Side-chain edits in a minibinder against UPF0102 protein HKN18_11740

The target is UPF0102 protein HKN18_11740 from Paracoccaceae.

Target sequence: MTGLANYHNGLAAEDAVELHYKRAGIEIFEERWRGAGGEIDLIGRDSDGLVFVEVKRSKTFARAAESLSRRQLSRIMLSAEDYVERMFPGQLVNMRIDLAMVDTSGQIKVLQNISIL

Starting binder sequence: MSKYEEMFEYFKEEFGDNIAEEERKRLIKHLKKLIKEFEKIFEKTKDEDKKLEAAERGELYSAMLDFLKSQ

A model of the two together, with the target as the first chain:
């Protein structure tokens, strides 16, 4: 499978976001991880703790930000807690949820820490 | 409204009527585990801010559990 084929589907967006995080020095080590609240697109870490990433594609960043619903946030939060409970039982781990937005030109913008976790 | 109260409202919006029974059972099991974990964290931590956080998250998950069980 070529990188161009991946670019033309949803996997291309997640691959591009993963590279974006890697270039920022953030290790991504889980993809499409299924937890109690549903699937998390990407999981990584930086020096401060765990990063859970929701990837959204849209024509513009404004539309991508608008498309994130309160309902999706609650599902992502529950799966993030599931991950922490399984991997770090009994620990209060620093974590954040990020929204990674990809426009039709392939540009990426990240809104960090969009939840209370 | 506190951030935990907002999250509970989001949860009710998503998991209100028409949740699949398999999903409901899975979430109930998970929430019970989370409540126990935050009770342990609450009892063991010496940091007062972390104690408050553990108590508030435990209360949030207890409210979520009660909501699912009332369905």
């Amino acid at each position: 499978m070529t990188g161009l084929a991946n670019y033309h589907n949803g996997l291309a967006a997640e691959d591009a976001v993963e590279l974006h995080y890697k270039r920022a020095g953030i290790e991504i080590f889980e993809e499409r991880w299924r937890g109690a609240g549903g699937e998390i697109d990407l999981i990584g870490r930086d020096s401060d703790g765990l990063v859970f990433v929701e990837v959204k594609r849209s024509k513009t960043f404004a539309r991508a930000a608008e498309s994130l619903s309160r309902r999706q946030l609650s599902r992502i939060m529950l799966s993030a807690e599931d991950y922490v409970e399984r991997m770090f039982p009994g620990q209060l781990v620093n974590m954040r949820i990020d929204l990674a937005m990809v426009d039709t030109s392939g540009q990426i913008k990240v809104l960090q820490n969009i939840s209370i976790l | 409204m506190s951030k935990y109260e907002e999250m509970f409202e989001y949860f009710k919006e998503e998991f209100g009527d028409n949740i699949a029974e398999e999903e409901r059972k899975r979430l109930i099991k998970h929430l019970k585990k989370l409540i126990k974990e935050f009770e342990k964290i609450f009892e063991k931590t010496k940091d007062e801010d972390k104690k408050l956080e553990a108590a508030e998250r435990g209360e949030l998950y207890s409210a979520m559990l009660d909501f699912l069980k009332s369905q």

All structures and outcomes here are computed, not measured, and come from assessing the interface of predicted complexes.

Binder His30, in helix 2, rests against target Ala36 and Asp82. Does the His30Ile variant bind the target less well than the parent sequence (the best design so far, here the starting binder)?

Prediction: Yes, less well. The variant has no reliably modelled placement, so its contacts are unknown. Isoleucine may suit the acidic Asp82 less well than a polar ring does.

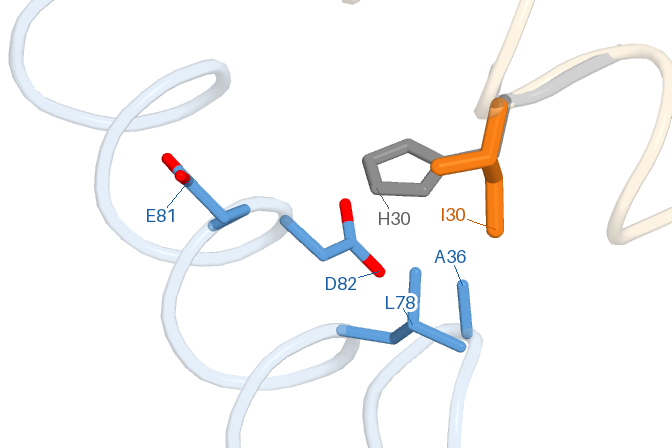
His30Ile overlaid on the parent's pose, with the old side chain gray, the new one orange, and target Ala36, Leu78, Glu81 and Asp82 blue. In every panel, a dashed line is a polar contact in that particular model; the discussion ignores those that don't recur across predictions.

Binder Phe11, in helix 1, lies against target Leu78. Does Phe11Ala make this a weaker binder?

Prediction: Yes, weaker. How the variant sits is uncertain, but trimming the ring to a methyl group probably removes hydrophobic cover from Leu78.

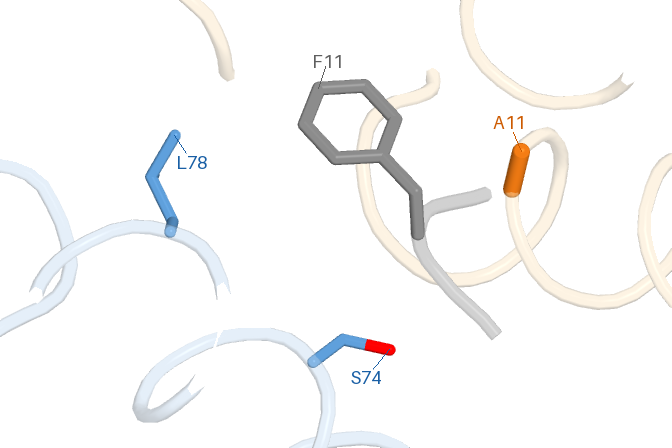
Phe11Ala with target Ser74 and Leu78.

Binder Tyr10, in helix 1, contacts target Arg70 and Leu73. State how Tyr10Arg alters the interaction with the target.

Prediction: The interaction is diminished. No dependable arrangement emerges. The edit would replace an aromatic surface with a positive charge beside Arg70, and either change could hurt.

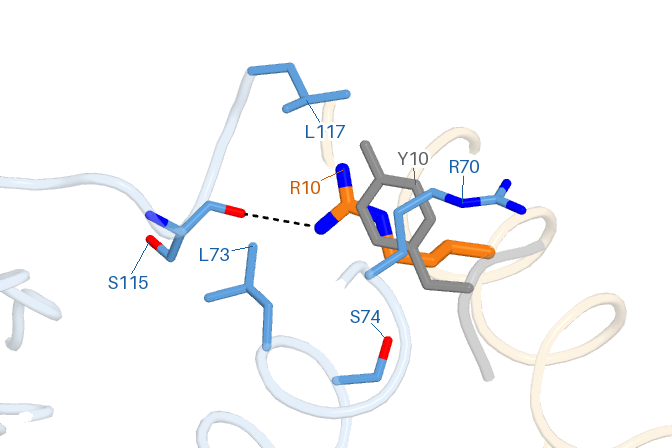
Tyr10Arg with target residues including Arg70, Leu73 and Ser74.

His30Phe puts a different ring where the binder's histidine meets target Ala36 and Asp82. Does this variant bind less well than the parent sequence?

Prediction: Yes, less well. Its contacts cannot be assigned with confidence. Since isoleucine and phenylalanine both fall short, histidine's polarity or particular shape seems to matter more than hydrophobic bulk.

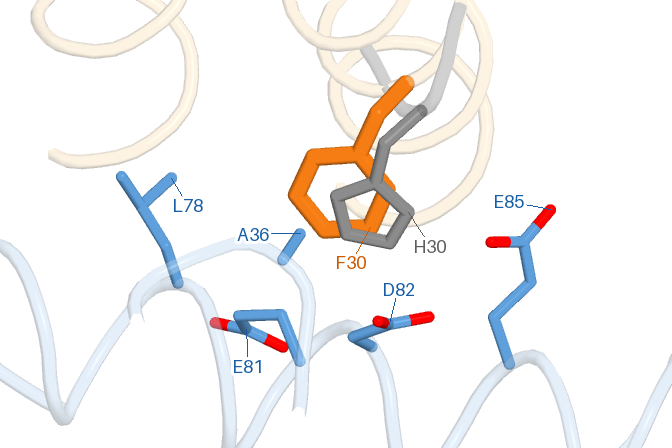
His30Phe with target Ala36, Leu78, Glu81, Asp82 and Glu85.

Binder Glu23, in helix 2, forms a salt bridge with target Arg75. Does Glu23Ile weaken binding?

Prediction: Yes, binding is weaker. The bound geometry is unresolved, but isoleucine cannot pair with arginine, so loss of the salt bridge is the likely cost.

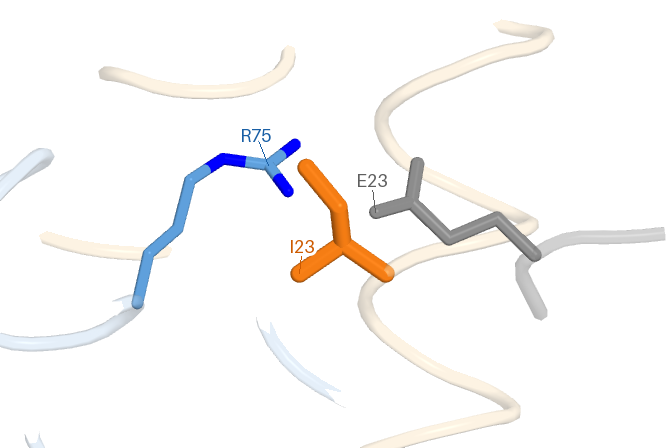
Glu23Ile overlaid on the parent's pose, with target Arg75.

Binder Glu53, in helix 3, leans on target Leu92. State how Glu53Thr alters the interaction.

Prediction: The interaction is enhanced. Thr53 keeps the contact with Leu92, and a small, uncharged side chain may be a better neighbor for this hydrophobic loop residue. Elsewhere, binder Glu37 comes against target Glu85, while binder Glu13 loses its salt bridge to target Arg70. Glu53Thr becomes part of the parent sequence.

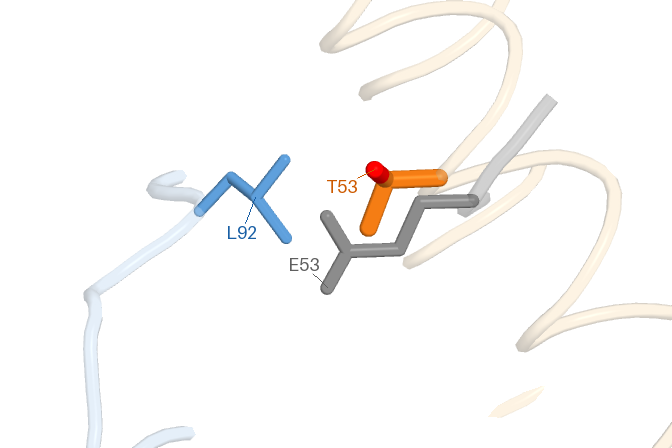
Glu53Thr with target Leu92.

Binder Glu14, in helix 1, lies against target Arg71 and Arg75 and forms salt bridges with both. Does the Glu14Asn variant bind less well than the parent sequence?

Prediction: Yes, much less well. The binder's position becomes uncertain. Asparagine is polar but shorter and neutral, and presumably cannot replace a carboxylate between two arginines.

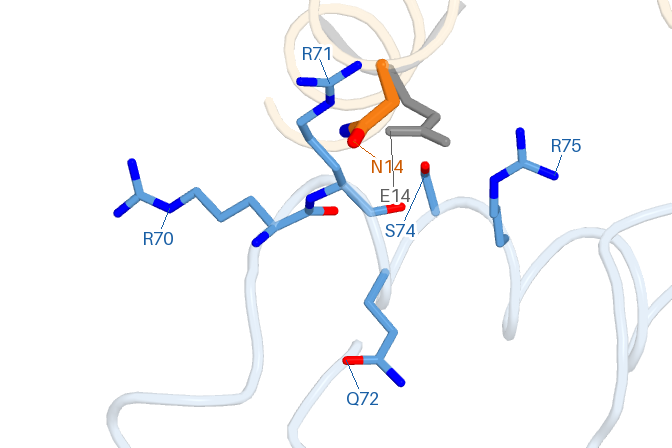
Glu14Asn overlaid on the parent's pose, with target residues including Arg71 and Arg75.

Binder Lys33, in helix 2, makes a salt bridge with target Glu85. Does Lys33Arg make this a weaker binder?

Prediction: Yes, weaker. The positive charge is retained, and there are no trustworthy contacts to explain the loss. Arginine's broader tip may simply fit less well.

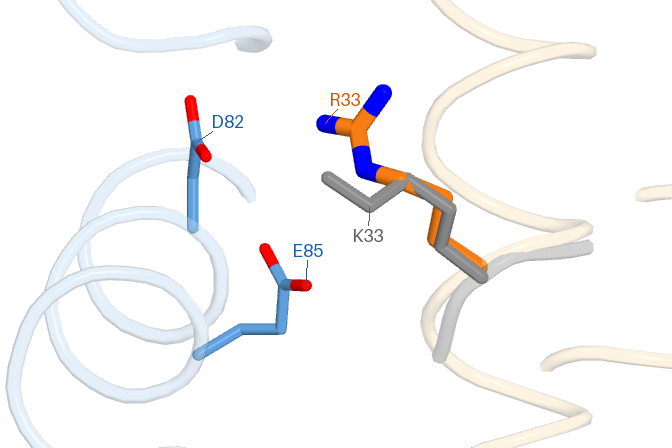
Lys33Arg with target Asp82 and Glu85.

Binder Arg26, in helix 2, only grazes target Ala36. State how Arg26Ile alters the interaction.

Prediction: The interaction is greatly diminished. The variant cannot be placed reliably, and so light an original contact does not account for so large a drop.

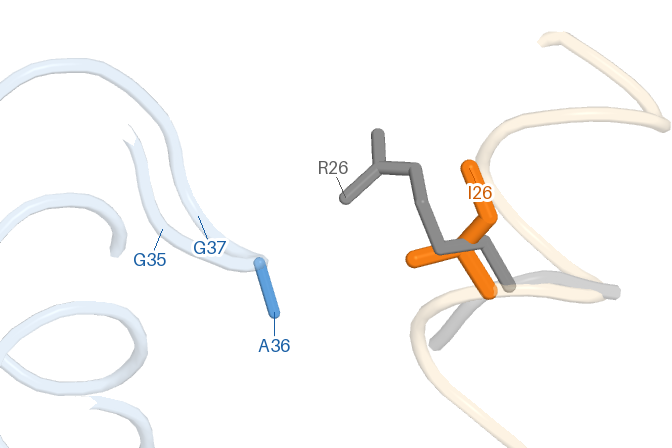
Arg26Ile with target Gly35, Ala36 and Gly37.

Glu14Tyr puts an aromatic ring where the binder's glutamate pairs with target Arg71 and Arg75. Does this variant bind less well than the parent sequence?

Prediction: Yes, far less well. No clear binding mode results. Tyrosine can stack against arginine but, like asparagine, is neutral, which points to the missing negative charge.

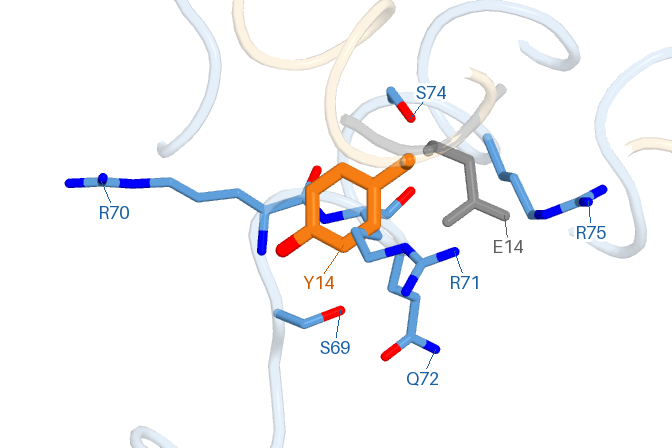
Glu14Tyr overlaid on the parent's pose, with target residues including Arg71 and Arg75.

In the current parent sequence, binder Tyr10 rests on target Arg70. Does Tyr10Gln weaken binding?

Prediction: Yes, binding is much weaker. The new contacts are uncertain. Because neutral glutamine loses ground as arginine does, charge repulsion cannot explain both, and the missing ring is the likelier shared cause.

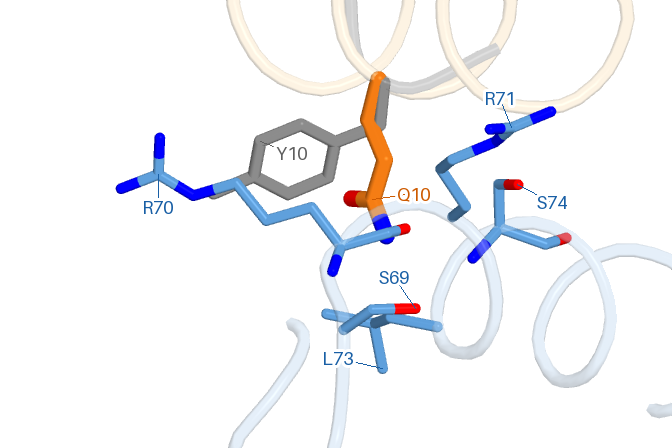
Tyr10Gln overlaid on the parent's pose, with target residues including Arg70 and Leu73.

Arg26Tyr introduces a ring where the binder's arginine brushes target Ala36. State how this edit alters the interaction.

Prediction: The interaction is sharply diminished. The modelled complex is too uncertain to show why. Taken with isoleucine, the result suggests that arginine's charge or flexible reach matters here.

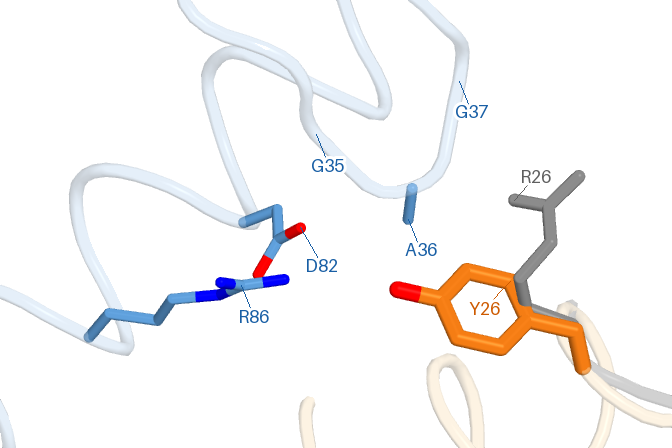
Arg26Tyr with target residues including Ala36, Asp82 and Arg86.

Binder Glu13, in helix 1, now makes only glancing contact with target Arg70 and Arg71. Does the Glu13Arg variant bind less well than the parent sequence?

Prediction: Yes, much less well. Its placement is doubtful. Charges act beyond direct contact, so a reversal near these arginines probably turns attraction into repulsion.

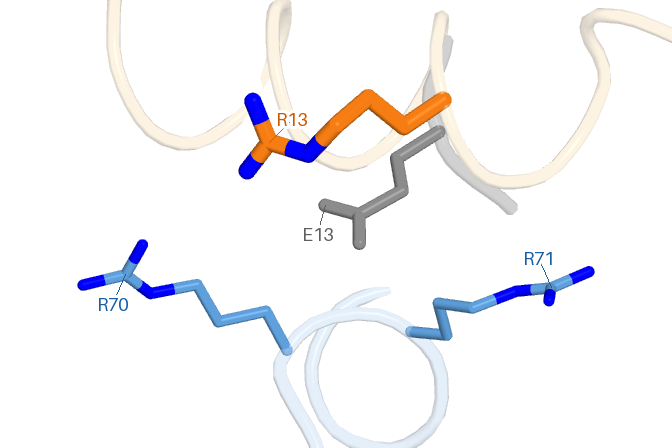
Glu13Arg overlaid on the parent's pose, with target Arg70 and Arg71.

With Thr53 in the binder, its Glu23 still pairs with target Arg75. Does Glu23Ile make a weaker binder in this background?

Prediction: Yes, a much weaker one. Again no convincing complex emerges. The loss in both backgrounds supports the inference that Arg75 favors an acidic partner here.

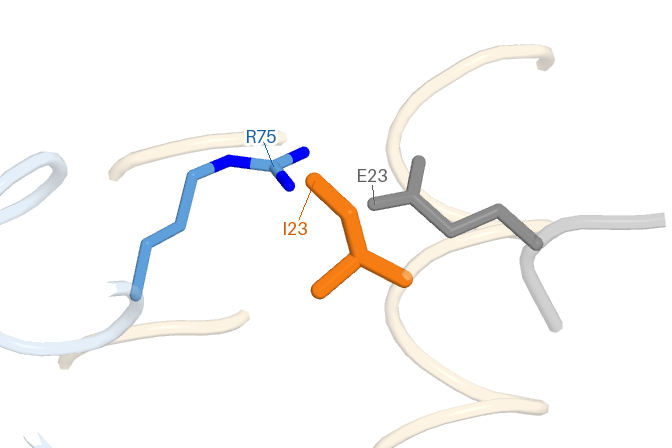
Glu23Ile superimposed on the parent's pose, beside target Arg75.

Binder Glu37, in helix 2, sits against the like-charged target Glu85 and hydrogen-bonds to the backbone of target Gly90. State how Glu37Lys alters the interaction.

Prediction: The interaction is greatly enhanced. Lys37 forms a salt bridge with Glu85, lies against Gly90 and hydrogen-bonds to the backbone of target Gln91. Turning repulsion into attraction is the likely main benefit. Binder His30 also gains packing and a backbone hydrogen bond with target Leu78, and binder Met7 regains a starting contact with target Leu73. In exchange, binder Lys33 and Leu34 let go of Glu85, and binder Ile41 leaves Gly90. Glu37Lys joins Glu53Thr in the parent sequence.

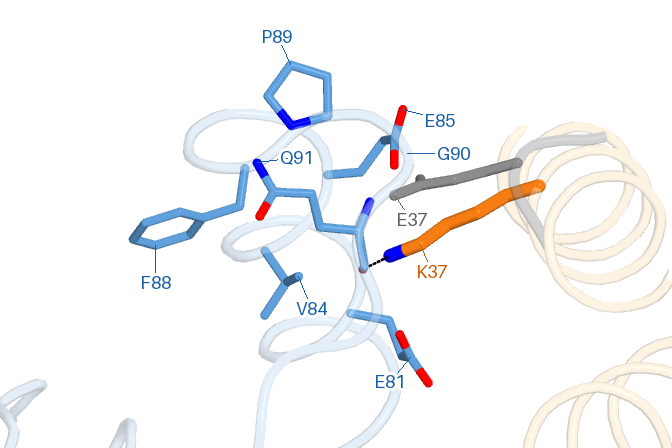
Glu37Lys with target residues including Glu85, Gly90 and Gln91.

Binder Met7, in helix 1, nestles among target Leu73, Ser74, Met77 and Ile116. Does the Met7Ile variant bind less well than the parent sequence?

Prediction: Yes, less well. Ile7 has no consistent contact with the target. Binder Lys3 and Tyr4 also lose target Ile116, and binder Glu14 loses its salt bridge to target Arg71. The shorter, branched isoleucine probably cannot reach where flexible methionine does, loosening this helix's fit.

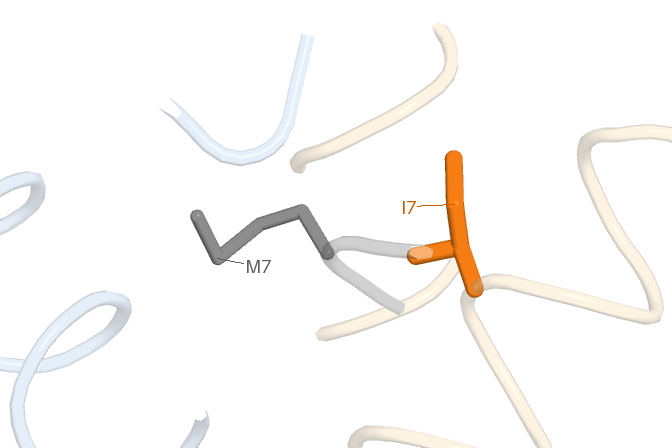
Met7Ile with the old binder overlaid on the new pose and no target residue near enough to draw.

With Lys37 in the binder, its Glu14 still contacts target Arg71 and Arg75 through packing and salt bridges. Does Glu14Tyr weaken binding here?

Prediction: Yes, binding is far weaker. Tyr14 lies against both arginines, but the salt bridges are gone. Packing alone apparently cannot stand in for the charge.

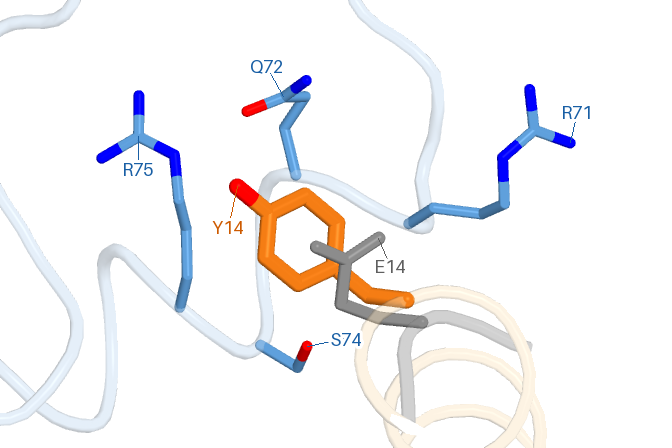
Glu14Tyr with target Arg71, Gln72, Ser74 and Arg75.

Binder Lys37 pairs with target Glu85, touches target Gly90 and hydrogen-bonds to the backbone of target Gln91. State how Lys37His alters the interaction.

Prediction: The interaction is greatly diminished. His37 contacts target Glu85, Pro89 and Gly90 and hydrogen-bonds to the Gly90 backbone, but makes no salt bridge. Binder Leu34 and Ile41 gain contacts nearby, while binder Met7 and His30 lose packing with target Leu73 and Leu78, respectively, and binder Arg26 loses a hydrogen bond to the backbone of target Ala36. Shorter and mostly neutral, histidine is probably a poor substitute for lysine as a partner to Glu85.

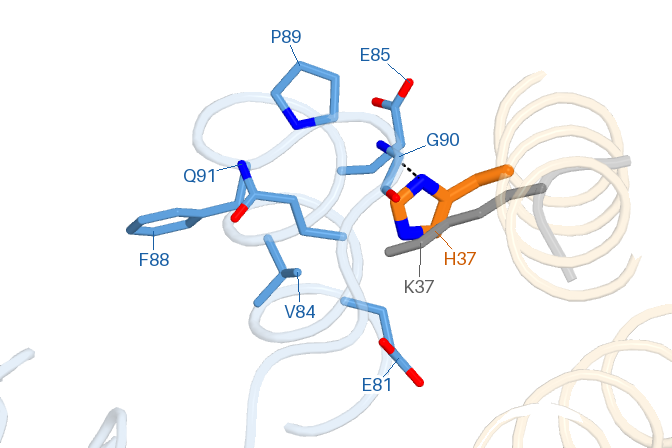
Lys37His with target residues including Glu85, Pro89, Gly90 and Gln91.

The best design overall is Glu37Lys/Glu53Thr, which has a confidently modelled interface and is predicted to bind far better than the starting binder.

Final binder sequence: MSKYEEMFEYFKEEFGDNIAEEERKRLIKHLKKLIKKFEKIFEKTKDEDKKLTAAERGELYSAMLDFLKSQ

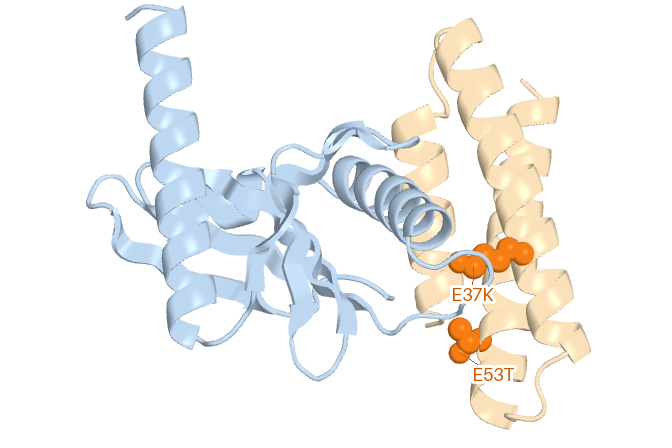
The whole final complex, with the target pale blue, the binder pale orange and the Glu37Lys/Glu53Thr side chains as orange spheres.

The predictions favor a binder that matches two oppositely charged patches on the target. Facing target Arg71 and Arg75, they favor glutamate at binder positions 14 and 23, and glutamate over arginine at nearby position 13. Facing target Glu85, they favor a long, positive lysine at binder position 37 over glutamate or histidine. Binder Arg57 and Tyr61 engage target Glu81, although no variant tests them.

For packing, the predictions favor a flexible Met7 reaching target Leu73, Met77 and Ile116, an aromatic Tyr10 against target Arg70, an aromatic Phe11 over target Leu78, and a small, neutral Thr53 beside target Leu92. Near target Ala36, they favor keeping the binder's polar Arg26 and His30.

The changes to avoid, by these predictions, are placing like charges face to face, neutralizing the acids that meet the target's arginines, removing the rings at binder positions 10 and 11, and putting hydrophobic bulk at 26 or 30. Even conservative edits such as Met7Ile and Lys33Arg carry a predicted cost in the backgrounds tested.